Substitutions in a minibinder against a gluconate 2-dehydrogenase subunit 3 family protein

The target was a gluconate 2-dehydrogenase subunit 3 family protein from Burkholderiales.

Target sequence: MEATRLFERRKFLKIALIGVGGTIAAATAGVGYLTLTNRFRERYGKLLVFDGHLADVVHALAEASVPDAPGFPSVEQAEVVPRMDEEMFFVNDKISSDVKAGLYLLDMLPLAHGHLSRLSRMSVSERRAFLSRASHTHDDTVRVVISNLSGMMRWYYYGHPSTWKAIGYDGPFMNLPEKRSEQRVLYAQLVANATSGATT

Starting binder sequence: DEFLDELEEFMKKAGFSDETTEKVVDYAEEELDSDDEEFKELKDDFLYYFKEFKKYGSVVTALMLLYIVFNLVHRVFQ

Predicted structure:
Amino acid sequence: MEATRLFERRKFLKIALIGVGGTIAAATAGVGYLTLTNRFRERYGKLLVFDGHLADVVHALAEASVPDAPGFPSVEQAEVVPRMDEEMFFVNDKISSDVKAGLYLLDMLPLAHGHLSRLSRMSVSERRAFLSRASHTHDDTVRVVISNLSGMMRWYYYGHPSTWKAIGYDGPFMNLPEKRSEQRVLYAQLVANATSGATT
Amino acid sequence: DEFLDELEEFMKKAGFSDETTEKVVDYAEEELDSDDEEFKELKDDFLYYFKEFKKYGSVVTALMLLYIVFNLVHRVFQ
């Protein structure tokens, strides 16, 4: 009852409104064809949800969403991309599809605003400046997408032990369900299988 | 202020140091008078989920509160 109301008010429901922008998804698909000729950084091994393009977008957004200061680990050290890939593997398809659509939207958004680069090809300082300007736009859809995806990046980042000393956090404060441990084992097995390919 | 007291209570319960808790509460106190819409949303969401957390103590509400706190921590350390 109150749980239903909670889910309706969660920021993830705001991401679901991205589907209203079906034109954004179509534009992303068109630009996606063009970007197939671009090299993506191969920072991450085989992932289960994100391809190389989306992994690069997640990495770029995470870099723009977390501190760039002494004492704070990198996005890679906090394992943001593989941990987000793991979570997206176990959520329902609507959530993962909305997240992917939002990532494509943000990667292409600078092109729609007169820049010559996708978000993931900008410098970190340029990404931060662009996202800051776009988050103050009149377009509530763009603002919500930026807010929710940047918040997700911070969730994975600050949820990683490598950040806890820098923010004065001592870690777990409650027992988490055993189901997450089983999912972690399954995910690791599937990644290992995918990475090895058919090394038979 | 009820929000600031509840924020402090949750952060201590969650395991944040007194120093970080104080910095975040001080930041939040300054932002109460601001026109920052993102902060207002974080505050409203915190009050909503903290009420549910005190009533039921569910894992889901605790994680929602931790999500909000991480975003407030980010605003302090960014």

All structures and binding effects described here were predicted computationally, and none was measured.

The first variant, Ala62→Thr in the binder's fourth helix, ranked about level with the start. Alanine had rested against target Phe173, whereas threonine only grazed neighbouring Met174. The extra bulk brought no evident benefit, and the start remained the running best.

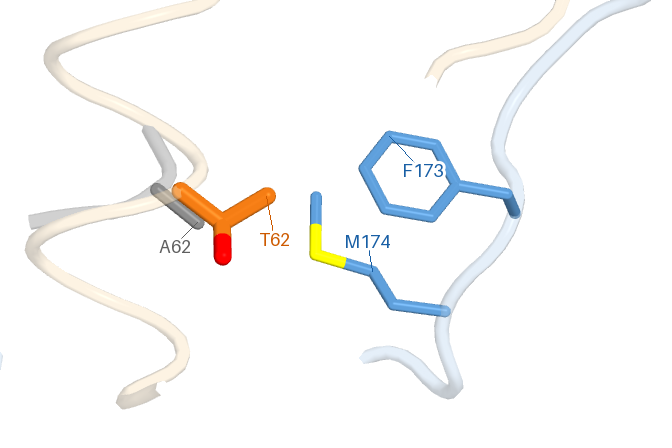
Ala62→Thr beside target Phe173 and Met174, with the old side chain gray, the new one orange and target residues blue. Throughout, dashed lines are the polar contacts of just the one model drawn; a bond that most other predictions lack is treated as absent in the text.

Phe70→Trp + His74→Tyr, in the same helix, ranked far worse. Phe70 had lain against target Trp155, Tyr158 and Gly159, while His74 hydrogen-bonded to target Arg154, Tyr158 and the Ser65 backbone. The variant could not be placed reliably, perhaps because one or both larger rings did not fit.

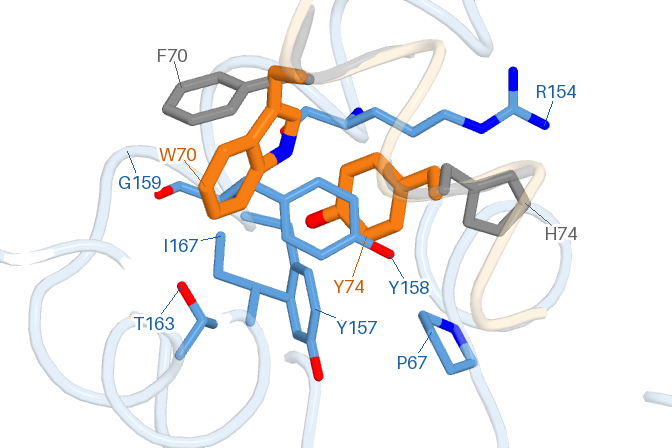
Phe70→Trp + His74→Tyr laid onto the earlier design's pose, near target Pro67, Arg154, Tyr158 and Gly159.

Lys13→Trp + Phe77→Trp came out behind in the prediction. Lys13, in the first helix, had only brushed target Phe173, while Phe77, in the fourth, sat against target Phe72 and Ile167. With no dependable model of the complex, neither tryptophan could be singled out.

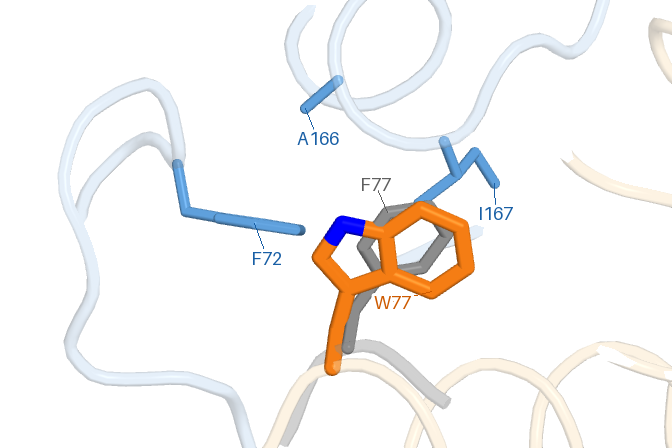
Phe77→Trp with target Phe72, Ala166 and Ile167.

With Phe10→Met + Tyr48→Phe, predicted affinity fell sharply. Phe10 had met target Phe173, and Tyr48, in the third helix, had leaned on target Arg9. Losing an aromatic pairing or the tyrosine hydroxyl may have mattered, but the new binding geometry was uncertain.

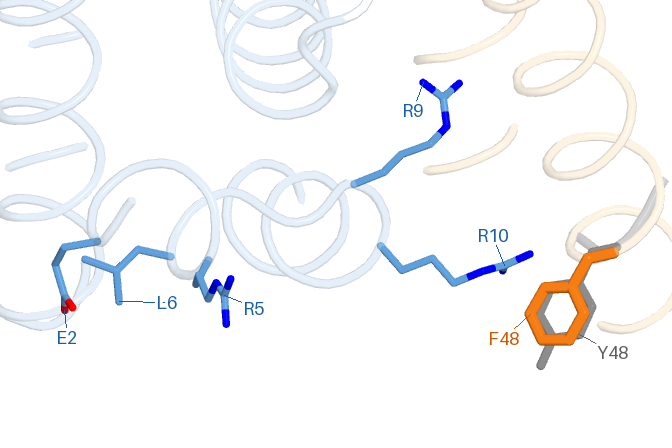
Tyr48→Phe near target Leu6, Arg9 and Arg10.

Val60→Glu ranked better and became the running best. This fourth-helix valine had made no lasting contact, and glutamate only skimmed target Leu6. Farther along, binder Leu66 gained contact with target Tyr169, and binder Phe70 with target Ile167, so the benefit may have come indirectly from a better-seated helix.

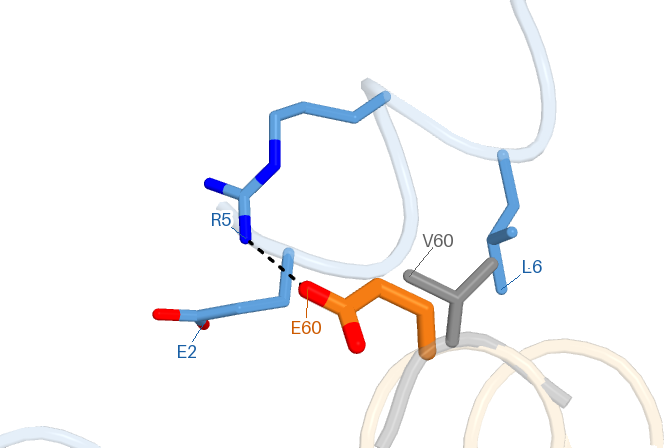
Val60→Glu with target Glu2, Arg5 and Leu6.

Adding Glu41→Met + Asn71→Gln raised predicted affinity, and both were carried forward. Methionine gave up a salt bridge from the third helix to target Arg143 without finding a steady partner, and binder Phe70 lost some packing. Glutamine kept asparagine's hydrogen bond to target Arg154 and, being one methylene longer, also bonded to the target's Gly151 backbone. That reach plausibly helped, although neither substitution was tested alone.

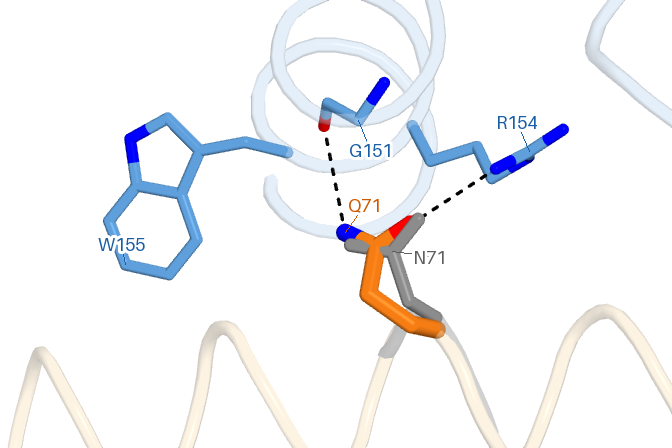
Asn71→Gln with target Gly151, Arg154 and Trp155.

Ser17→Leu + Gln78→Tyr was predicted to bind more weakly than the running best. Loop residue 17 kept its hydrogen bond to target Gly168, which used only backbone atoms. At the previously unengaged C-terminus, tyrosine reached target Val66 and Pro67 and hydrogen-bonded to Arg128. These added contacts did not explain the decline.

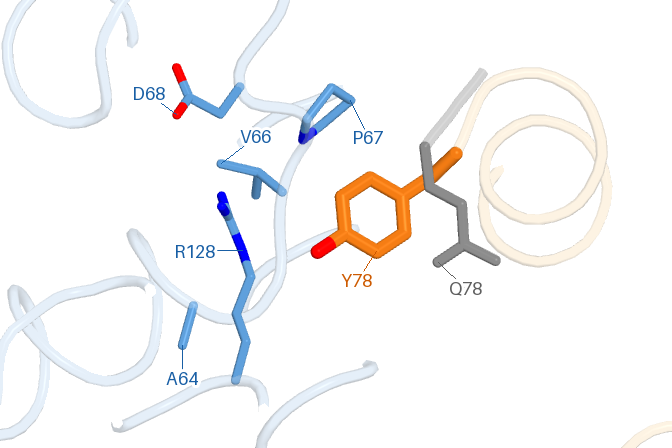
Gln78→Tyr near target Val66, Pro67 and Arg128.

Tyr48→Gln + His74→Glu came out far behind in the prediction. Tyr48 had by then only grazed target Ala3, whereas His74 was still hydrogen-bonded among target Ser65, Arg154 and Tyr158. No reliable placement emerged, but losing histidine seemed the likelier cause, since a carboxylate offers neither a ring nor a hydrogen-bond donor.

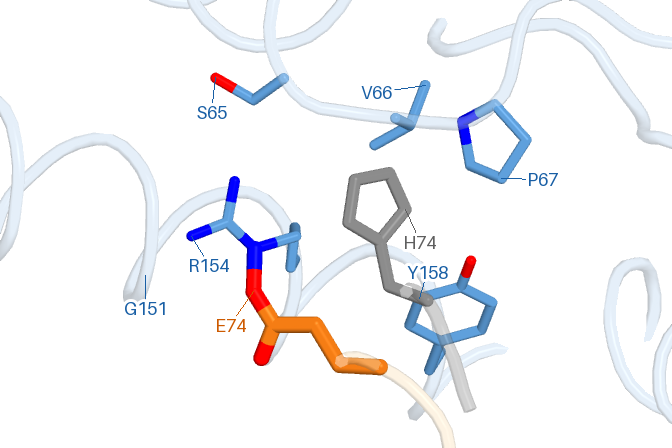
His74→Glu among target Ser65, Val66, Arg154 and Tyr158.

Glu38→Asn left the ranking essentially unchanged and was not kept. This third-helix position traded a hydrogen bond to target Ser147 for contact with target Arg143, suggesting that neither that bond nor the negative charge was essential.

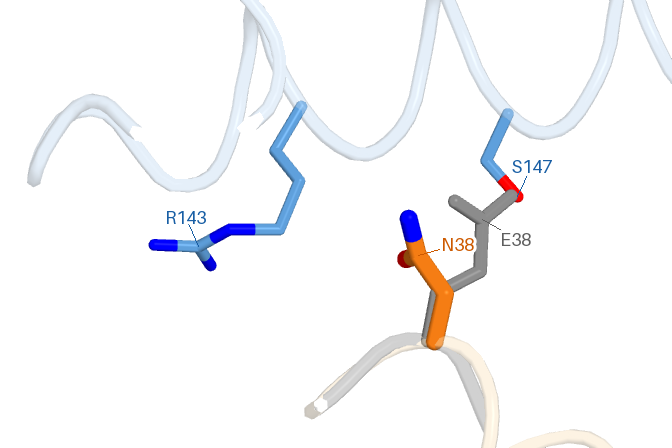
Glu38→Asn with target Arg143 and Ser147.

Predicted affinity fell with Glu38→Lys + Tyr67→Ala. Lysine lost the bond to target Ser147, and alanine, in the fourth helix, still touched target Trp155 but no longer reached Gly151. Since binder position 38 had tolerated asparagine, the missing ring was a reasonable suspect, though the charge reversal could also have contributed.

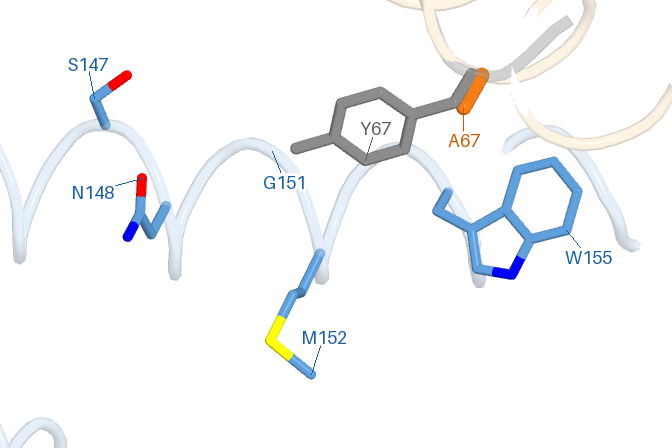
Tyr67→Ala near target Gly151, Met152 and Trp155.

Ala62→Thr + Leu66→Met was predicted to bind more tightly and became the running best. Leucine had touched target Trp155 and Tyr169; the longer, flexible methionine also reached Phe173 and Met174. Threonine kept only target Phe173. The binder shifted, gaining hydrogen bonds from its Ala14 backbone to target Tyr169 and from its Tyr49 to the target's Arg10 backbone, while its Phe70 met target Met174. Threonine alone had been neutral, which pointed toward methionine, although that comparison used an earlier background.

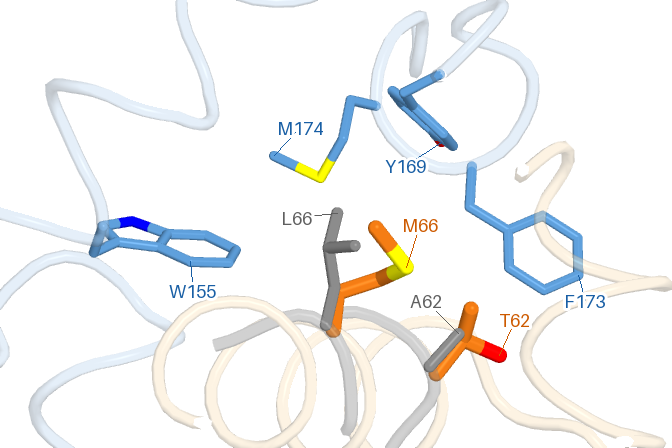
Ala62→Thr + Leu66→Met with target Trp155, Tyr169, Phe173 and Met174.

Glu38→Lys + Tyr48→Glu ranked worse. Lysine preserved the hydrogen bond to target Ser147 this time, but glutamate lost the tyrosine's contact with target Arg10. The binder moved and shed the hydrogen bonds its Ala14 and Tyr49 had just gained. A new salt bridge from binder Glu60 to target Arg5 apparently did not compensate.

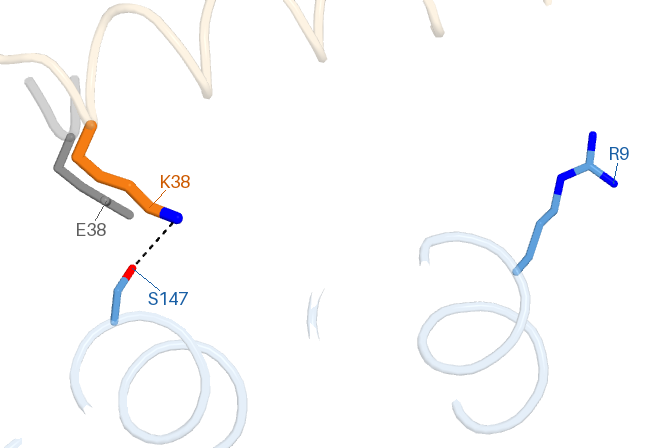
Glu38→Lys with target Arg9 and Ser147.

Glu38→Val + Tyr48→Phe also came out behind in the prediction. The respective contacts with target Ser147 and Arg10 disappeared, and the binder again shifted and lost its Ala14 and Tyr49 hydrogen bonds. Phenylalanine lacks only tyrosine's hydroxyl, so that group may have helped position the binder, but the valine's share could not be separated.

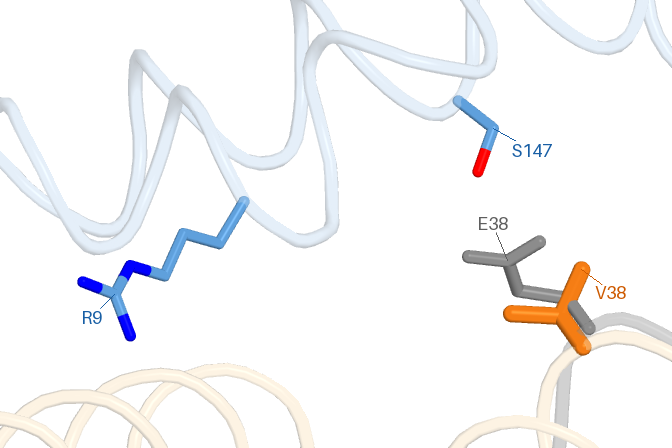
Glu38→Val with target Arg9 and Ser147.

For Gly15→Tyr + Phe70→Ile, predicted affinity fell steeply. Loop residue 15 retained its backbone hydrogen bond to target Asp170. Isoleucine kept target Trp155 and Tyr158 and added Arg154, but lost Gly159 and Met174, and the displaced binder gave up its Ala14 and Tyr49 bonds. A branched side chain may have filled the flat ring's space poorly, or the loop may have needed glycine's flexibility.

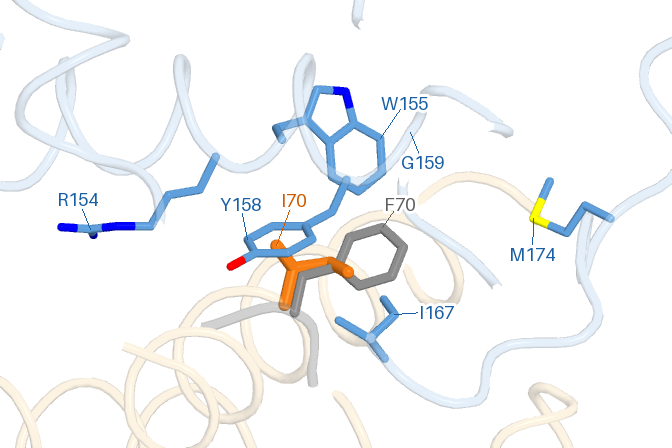
Phe70→Ile near target Trp155, Tyr158, Gly159 and Met174.

Leu63→Phe + Phe77→Leu ranked about the same as the running best and was not kept. In the fourth helix, Phe63 extended beyond target Trp155 to Met174 and Leu176, while Leu77 held target Phe72 and exchanged Ile167 for Tyr158. Elsewhere, binder Thr20 lost packing against target Ile167, and binder Gln71 and His74 loosened their hold on target Arg154. Gains and losses may have cancelled.

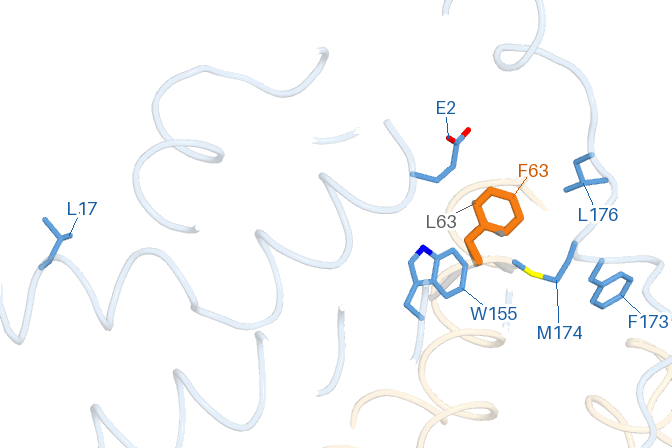
Leu63→Phe near target Trp155, Met174 and Leu176.

Met66→Leu + Tyr67→Asp was predicted to bind far more weakly. Leucine retained only target Trp155, dropping Tyr169, Phe173 and Met174. Aspartate formed a salt bridge with target Arg10 but lost the tyrosine's contacts with target Leu13 and Gly151. An ion pair seemed a poor exchange for so much nonpolar packing, particularly with the charge lying beside target Trp155.

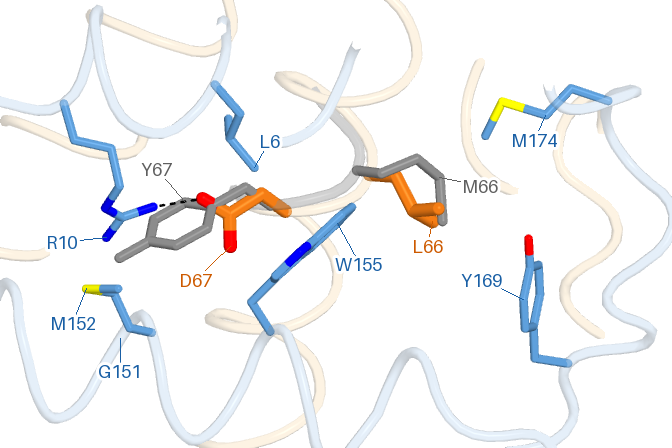
Met66→Leu + Tyr67→Asp near target Arg10, Gly151, Trp155, Tyr169 and Met174.

The best design overall carried Glu41→Met + Val60→Glu + Ala62→Thr + Leu66→Met + Asn71→Gln. It ranked far better than the start, and its interface was predicted with confidence.

Final binder sequence: DEFLDELEEFMKKAGFSDETTEKVVDYAEEELDSDDEEFKMLKDDFLYYFKEFKKYGSVETTLMLMYIVFQLVHRVFQ

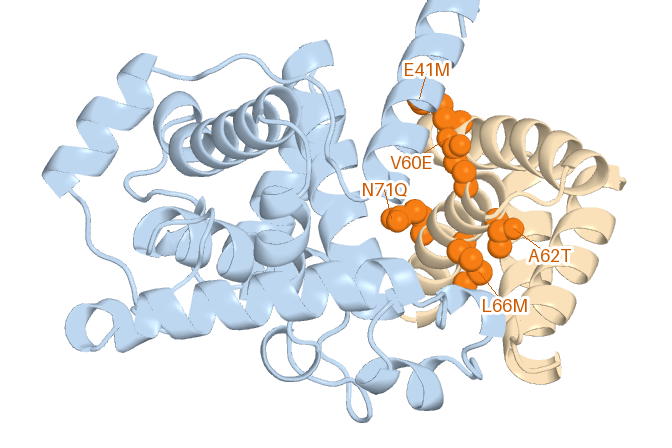
The whole final complex, with the target pale blue, the binder pale orange and side chains that differ from the start as orange spheres.

The predictions favored a binder whose fourth helix covered the target's nonpolar surface around Trp155, Tyr158 and Phe173, using flexible methionine at 66, tyrosine at 67 and phenylalanine at 70. Beside these, they favored binder Gln71 and His74, which could hydrogen-bond to both target Arg154 and nearby backbone. Support came from binder Phe10 against target Phe173, backbone pairing through binder residues 15 and 17, and binder Tyr48 and Tyr49 at target Arg10. Glutamate was preferred to valine at the binder's peripheral position 60, while positions 38, 62, 63 and 77 showed some latitude.

The predictions disfavored variants that replaced binder Tyr48, Phe70 or His74, or removed the ring at 67, although each of those substitutions was tested alongside another. Extra contacts at the rim were not enough on their own to raise predicted affinity, and new salt bridges did not rescue variants that lost central packing.